The binder covers a mostly helical surface of the bacterial protein DnrO, where leucine, valine, alanine and methionine side chains lie beside a histidine and several acidic residues.

Target sequence: MKILSIWLLTGLLHAAPLQADQAPHHHHGDDEVLTMLALNDGAKWPVDTVLSEAMLRLRAQLLTHLDDIHHKRFTASQYQQFSQMLQQEVNHIVANCKLTPEADAQFHLVLAAMMQSQQAMAASELTTQRQGAVKLLRALQRYSEYFNDDAFLPITH

The starting design is a 78-residue minibinder with three helices: NPEFERLMKEALKEMKEIAEEKFPTLEEIKKAMEEKFEAKMEELAGVEDEDVKNSVLFVFGPFLLIRYIRFNHDLQNQ

This is the structural model for those sequences.
Amino acid sequence: MKILSIWLLTGLLHAAPLQADQAPHHHHGDDEVLTMLALNDGAKWPVDTVLSEAMLRLRAQLLTHLDDIHHKRFTASQYQQFSQMLQQEVNHIVANCKLTPEADAQFHLVLAAMMQSQQAMAASELTTQRQGAVKLLRALQRYSEYFNDDAFLPITH
Amino acid sequence: NPEFERLMKEALKEMKEIAEEKFPTLEEIKKAMEEKFEAKMEELAGVEDEDVKNSVLFVFGPFLLIRYIRFNHDLQNQ
């Protein structure tokens, strides 16, 4: 039994329910982790193939549904399906990507936003779910600004 | 929010140092990650804004866990 895993999972799970109870006008703190992203002395952080391919798949899925999300046509079931795909990509990145130490620390800011998006889209309330998708959009936009992934074109929205 | 920025900058600095740190055994990295998590929890115990505390932990906690998991994975592939 790995004590570290139990403590970290318990701490993270306890934080998630409080977000639902404190979902004020703008989900206070939604973008705070992303504001801490910084460049490597003006240069973007290196990425590996595992990370790049996972992020490209997420980009493609988000863009496919972005119009429906923006115009409130995306259903709760569709959000939950998207959340499952996002969870799979997060798990894949966590298990397999290999970044330099500094890039890894910086990517964890993007990862935290992606995990918050996943939790919100897995909910059952459309307003919460849509805000989760918007958070994913912002995370992917910031990823393109701070990480050197030539295949990942910026999302203009 | 100046309090969030200060706490997150400190956490990011710690994470960079941890990423560069070398551990000889799986048990040593496990103990180190557990101690660092507990120390961060103690540091943040006085933070009144729960959203700030949770945001920092949502970055710092998974980083420690993933660092341990990847160390274990690398040992098995040797």

Every structure and effect on binding described here is computed, so treat each as a plausible guess that has not been measured. Each candidate makes one edit to the incumbent, the best design so far.

## Arginine at 64

The first candidate puts arginine in place of Leu64, a residue on the binder's third helix with no steady target contact. The predicted hold on the target is looser. Arginine finds no steady partner either, and the binder shifts position. The leucine may help support the binder's own fold.

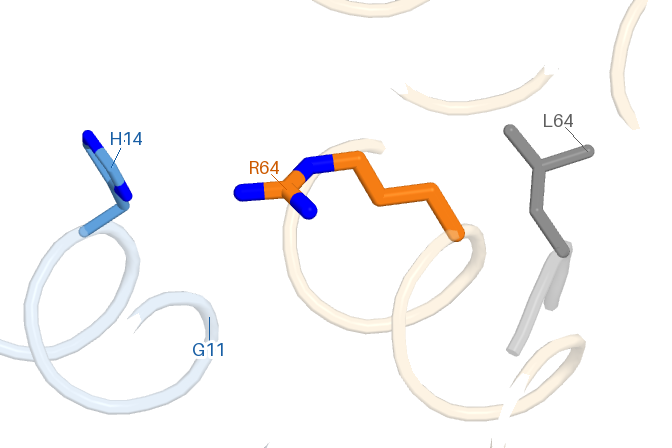
Arginine (orange) in place of Leu64 (gray), with target residues Gly11 and His14 in blue. The close-ups each come from a single predicted structure, whose polar contacts are dashed; only those that persist from model to model count as bonds in the text.

## Phenylalanine at 55

Phenylalanine replaces Ser55, which grazes the target's Gly29, Glu32 and Val33 from the third helix. The computed call: far worse. The binder has no reliable placement, perhaps because a large ring cannot fit where serine sits.

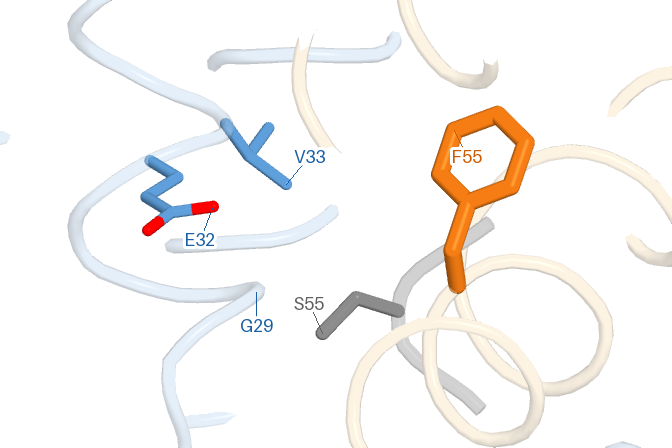
Phenylalanine in place of Ser55, with target Gly29, Glu32 and Val33.

## Glutamate at 12

Glutamate replaces Leu12, a first-helix residue resting on the target's Leu109. Against the incumbent, this variant loses heavily on predicted affinity. No dependable arrangement of the complex emerges. Burying a charge against leucine is the likely cost.

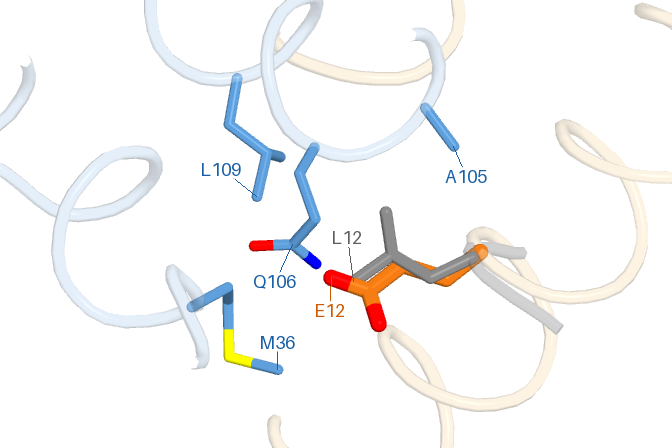
Glutamate in place of Leu12, with target Met36, Ala105, Gln106 and Leu109.

## Glutamate at 30

On the second helix, glutamate replaces Lys30, which brushes the target's Met1 and Ile3. The modelled grip loosens. Glutamate hydrogen-bonds to the backbone of target Ile3, and binder Phe63 gains a backbone hydrogen bond to target His108. These gains do not explain the loss.

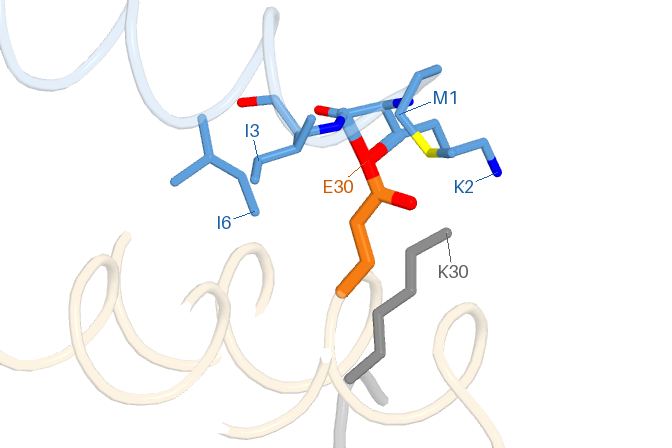
Glutamate in place of Lys30, with target Met1, Lys2, Ile3 and Ile6.

## Leucine at 62

Leucine replaces Pro62, which only just reaches the target's Met115 from the third helix. The prediction comes out better, and this candidate becomes the incumbent.

Leucine nestles against target Leu111, Ala112 and Met115. Binder Leu12, Ile69 and His73 gain contacts with target Ala105, Val94 and Ala95 respectively, while binder Phe58 leaves Met115. Leucine probably fills this nonpolar patch more fully, and removing a proline may also steady the helix.

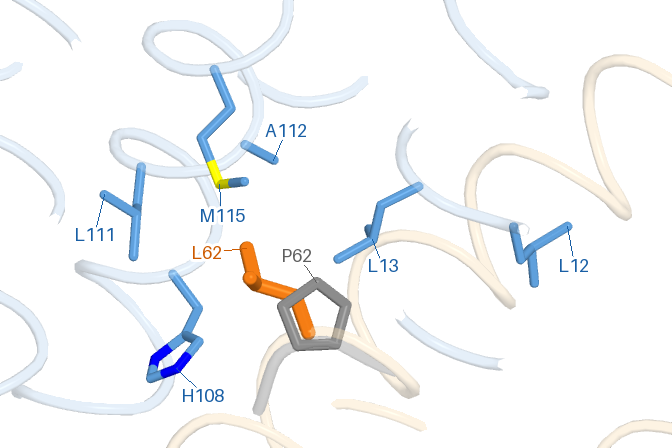
Leucine in place of Pro62, with target His108, Leu111, Ala112 and Met115.

## Leucine at 37

Leucine replaces Phe37, a second-helix residue with no consistent target contact. It ties with the incumbent on predicted affinity, so phenylalanine stays. The leucine only skims target Trp7, suggesting that little is at stake here.

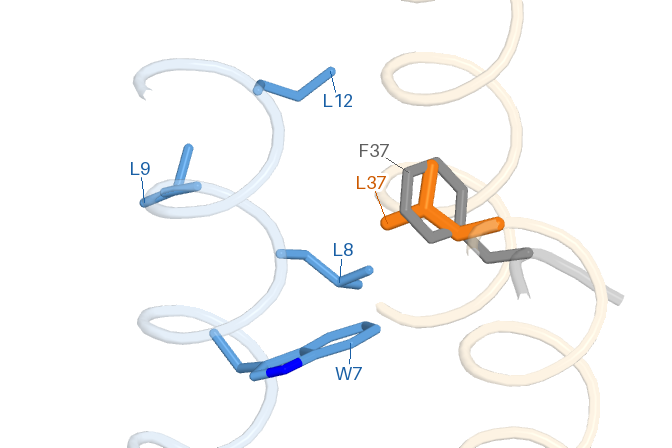
Leucine in place of Phe37, with target Trp7, Leu8, Leu9 and Leu12.

## Isoleucine at 4

Isoleucine replaces Phe4, whose ring lies across the target's Glu32, Val33 and Met36 from the first helix. The expected hold is weaker. Isoleucine keeps only Glu32, although binder Lys30 and Glu34 pick up target Leu4, and binder Phe58 reaches target Ala15. The lost packing may matter in this particular design, but the changes elsewhere blur the cause.

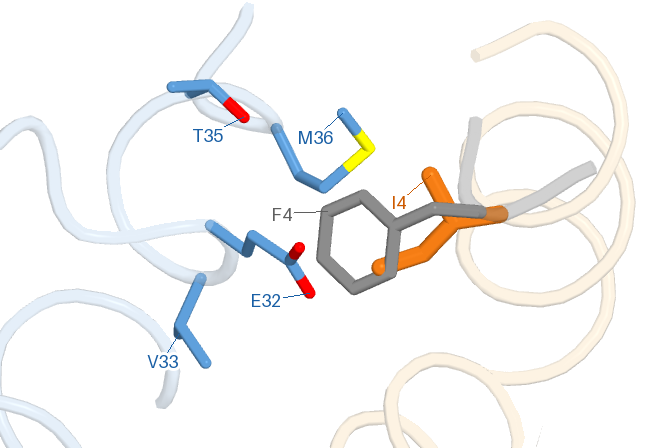
Isoleucine in place of Phe4, with target Glu32, Val33 and Met36.

## Aspartate at 58

Aspartate replaces Phe58, which leans on the target's Ala112 and Gln116 from the third helix. The computed verdict is worse. Aspartate scarcely reaches Gln116, and the binder shifts, with its Asp51 meeting target His28. A short, charged side chain probably cannot replace the ring's broad nonpolar surface.

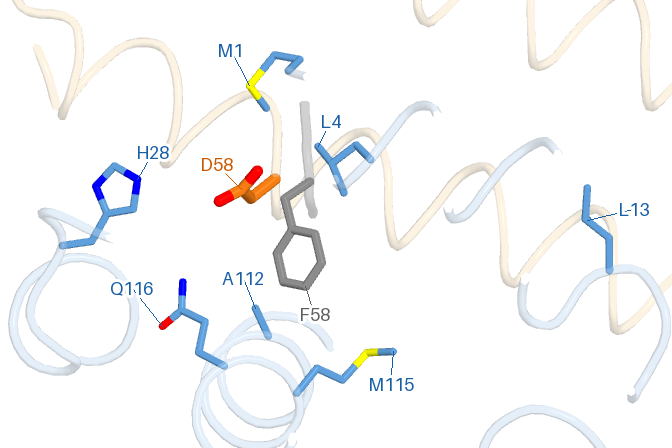
Aspartate in place of Phe58, with target His28, Ala112, Met115 and Gln116.

## Lysine at 70

Lysine replaces Arg70, a third-helix residue that in the incumbent touches target Ala95 and the similarly charged Lys98. Predicted affinity is about level, and arginine stays. Lysine lies against target Val94 and hydrogen-bonds to the backbone of Cys97, so another long hydrogen-bond donor seems able to serve.

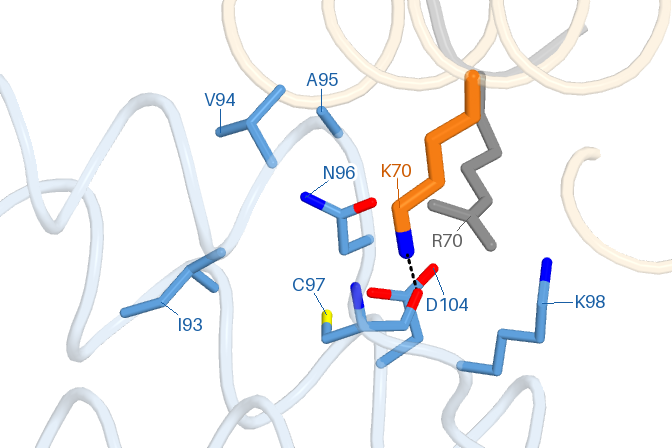
Lysine in place of Arg70, with target Val94, Ala95, Cys97 and Lys98.

## Arginine at 62

Arginine replaces Leu62, which sits among the target's Leu111, Ala112 and Met115. The binder is predicted to hold more loosely. Arginine keeps Met115 and hydrogen-bonds to target His14, but gives up Leu111 and Ala112. The polar bond apparently does not repay the lost nonpolar fit.

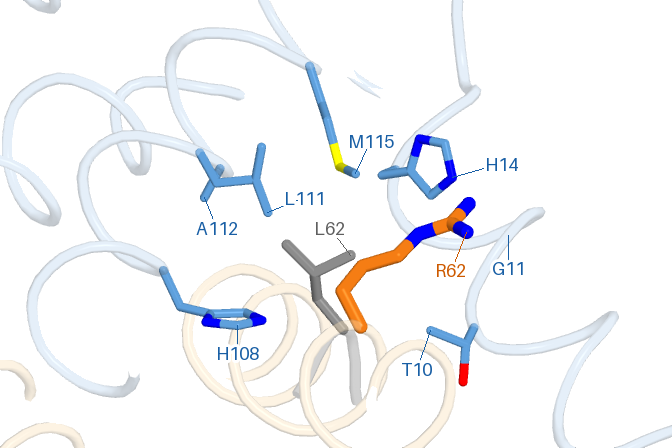
Arginine in place of Leu62, with target His14, Leu111, Ala112 and Met115.

## Threonine at 66

Threonine replaces Ile66, which presses on the target's Val94 and His108 from the third helix. The computed call: far better. The incumbent now carries both Leu62 and Thr66.

Threonine keeps both contacts and adds a hydrogen bond to His108. Binder Arg67 gains a salt bridge with target Asp104 and binder Ile69 reaches target Ala95, while binder Met15 leaves His108. Threonine is branched like isoleucine but smaller, with a hydroxyl. It likely satisfies the histidine's polar ring while letting neighbouring residues settle against the target.

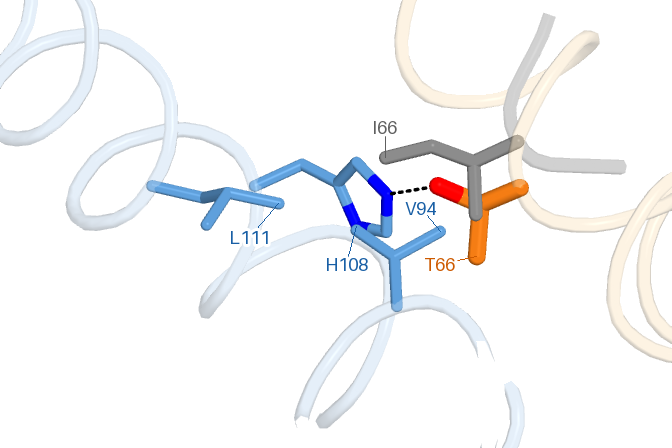
Threonine in place of Ile66, with target Val94, His108 and Leu111.

## Leucine at 37, alongside Thr66

Leucine again replaces Phe37, which in the new incumbent rests on the target's Trp7. The two designs tie on modelled affinity, and the edit is dropped. Leucine touches both Trp7 and target Leu4, apparently an even trade for the ring.

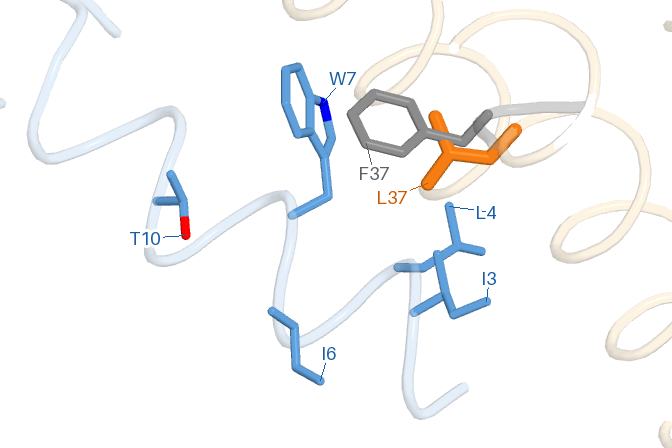
Leucine in place of Phe37, with target Leu4 and Trp7.

## Isoleucine at 70

Isoleucine replaces Arg70, which now lies against target Cys97 and hydrogen-bonds to the backbone there and at Val94. The predicted grip slackens. Isoleucine makes only glancing contact with target Val94, Cys97 and Asp104. Its short, nonpolar side chain cannot donate hydrogen bonds, which probably explains why it fares worse than lysine did.

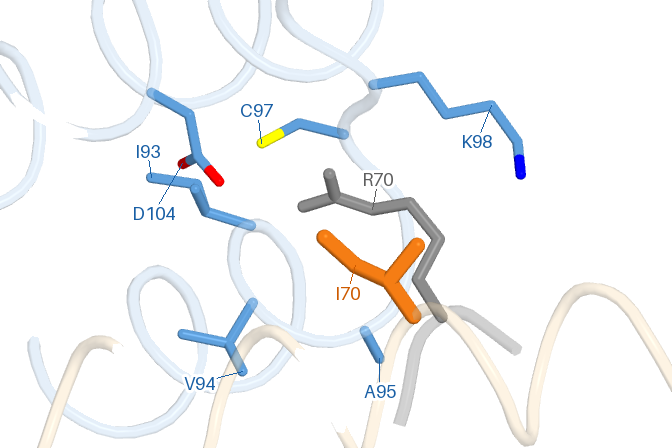
Isoleucine in place of Arg70, with target Val94, Cys97 and Asp104.

## Histidine at 4

Histidine replaces Phe4, which still covers the target's Glu32, Val33 and Met36. The prediction shows no real difference, so the incumbent stands. Histidine touches Glu32 and Met36 and hydrogen-bonds to the former. Binder Met15 regains target His108, while binder Lys9 loses Met36. These changes may cancel, or the position may matter little.

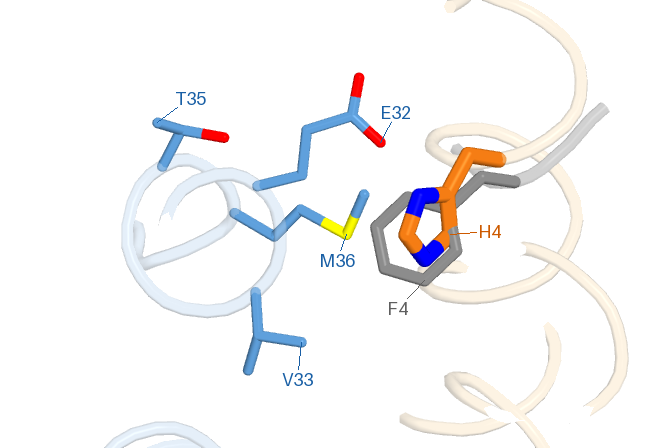
Histidine in place of Phe4, with target Glu32, Val33 and Met36.

## Tryptophan at 66

Tryptophan replaces Thr66, which touches target Val94 and hydrogen-bonds to His108. Against the incumbent, it loses by a wide margin on predicted affinity.

The ring spreads over target Val90, Val94, His108, Leu111 and Met115. Binder Met15 regains His108, and binder Asp51 hydrogen-bonds to target His28. However, threonine's hydrogen bond is gone, as are binder Arg67's salt bridge and Ile69's contact with target Ala95. The bulk seems to disrupt interactions worth more than the added packing.

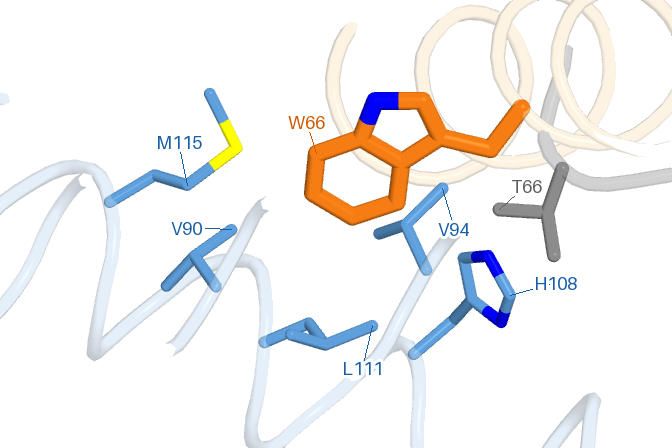
Tryptophan in place of Thr66, with target Val90, Val94, His108, Leu111 and Met115.

## Isoleucine at 4, alongside Thr66

Isoleucine again replaces Phe4, the ring over target Glu32, Val33 and Met36. The modelled hold is neither tighter nor looser, and phenylalanine stays. Isoleucine retains only Glu32, while binder Lys9 and Ile69 lose target Met36 and Ala95 respectively. The same edit hurt earlier, so the interface around Thr66 may make the ring more dispensable.

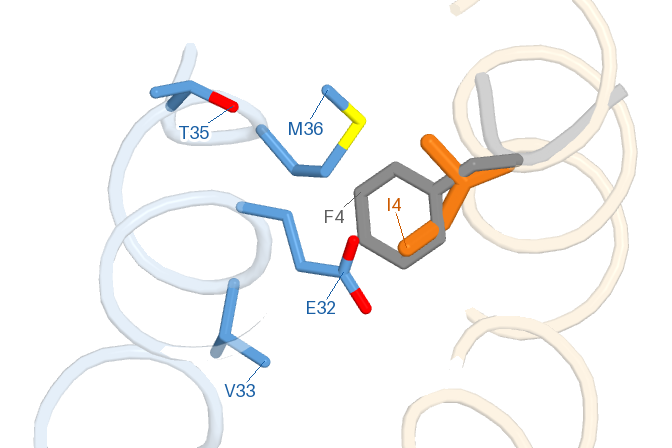
Isoleucine in place of Phe4, with target Glu32, Val33, Thr35 and Met36.

## Aspartate at 4

Aspartate replaces Phe4 beside those same target residues, Glu32, Val33 and Met36. The computed call is no difference, leaving the incumbent in place. Aspartate loses the ring's packing and puts a negative charge near Glu32, and binder Lys9 and Ile69 lose the same contacts as with isoleucine. Tolerance of even this suggests that the incumbent depends little on position 4.

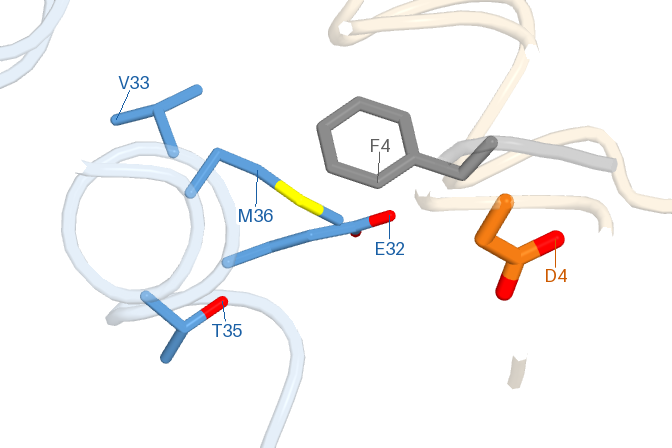
Aspartate in place of Phe4, with target Glu32, Val33 and Met36.

## Threonine at 37

Threonine replaces Phe37, the second helix's contact with target Trp7. It draws with the incumbent on expected affinity and is not kept. Threonine hardly reaches Trp7, so that contact probably contributes little.

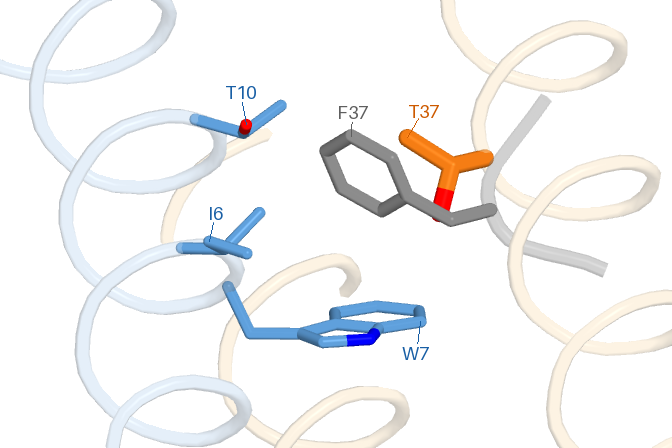
Threonine in place of Phe37, with target Ile6, Trp7 and Thr10.

## What the target wants

The best design has leucine in place of Pro62 and threonine in place of Ile66. It is predicted to bind far better than the start, with a confidently modelled interface.

Final sequence: NPEFERLMKEALKEMKEIAEEKFPTLEEIKKAMEEKFEAKMEELAGVEDEDVKNSVLFVFGLFLLTRYIRFNHDLQNQ

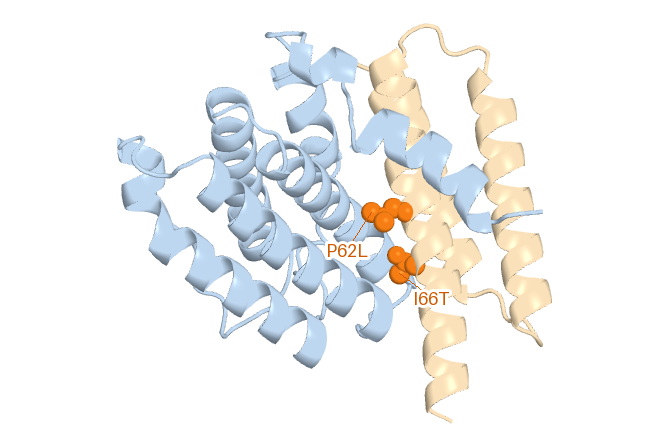
The final complex, with the target pale blue, the binder pale orange and the side chains that differ from the start as orange spheres.

The predictions favor a binder anchored by its third helix. They prefer a large nonpolar side chain at 58 against target Ala112 and Gln116, and leucine at 62 against target Leu111, Ala112 and Met115. At 66 they favor a compact hydrogen-bonding partner for target His108, which comes with a salt bridge from binder Arg67 to target Asp104. Position 70 suits a long donor, arginine or lysine, that reaches the target backbone around Cys97. On the first helix, they favor keeping Leu12 against target Leu109.

The predictions argue against bulky rings at binder positions 55 and 66, acids at 12, 30 and 58, arginine at 62 and 64, and proline at 62. Position 37 tolerates the edits tried, as does position 4 once Thr66 is present. In these models, extra contact alone is not enough, and each side chain's size and polarity need to suit the patch it faces.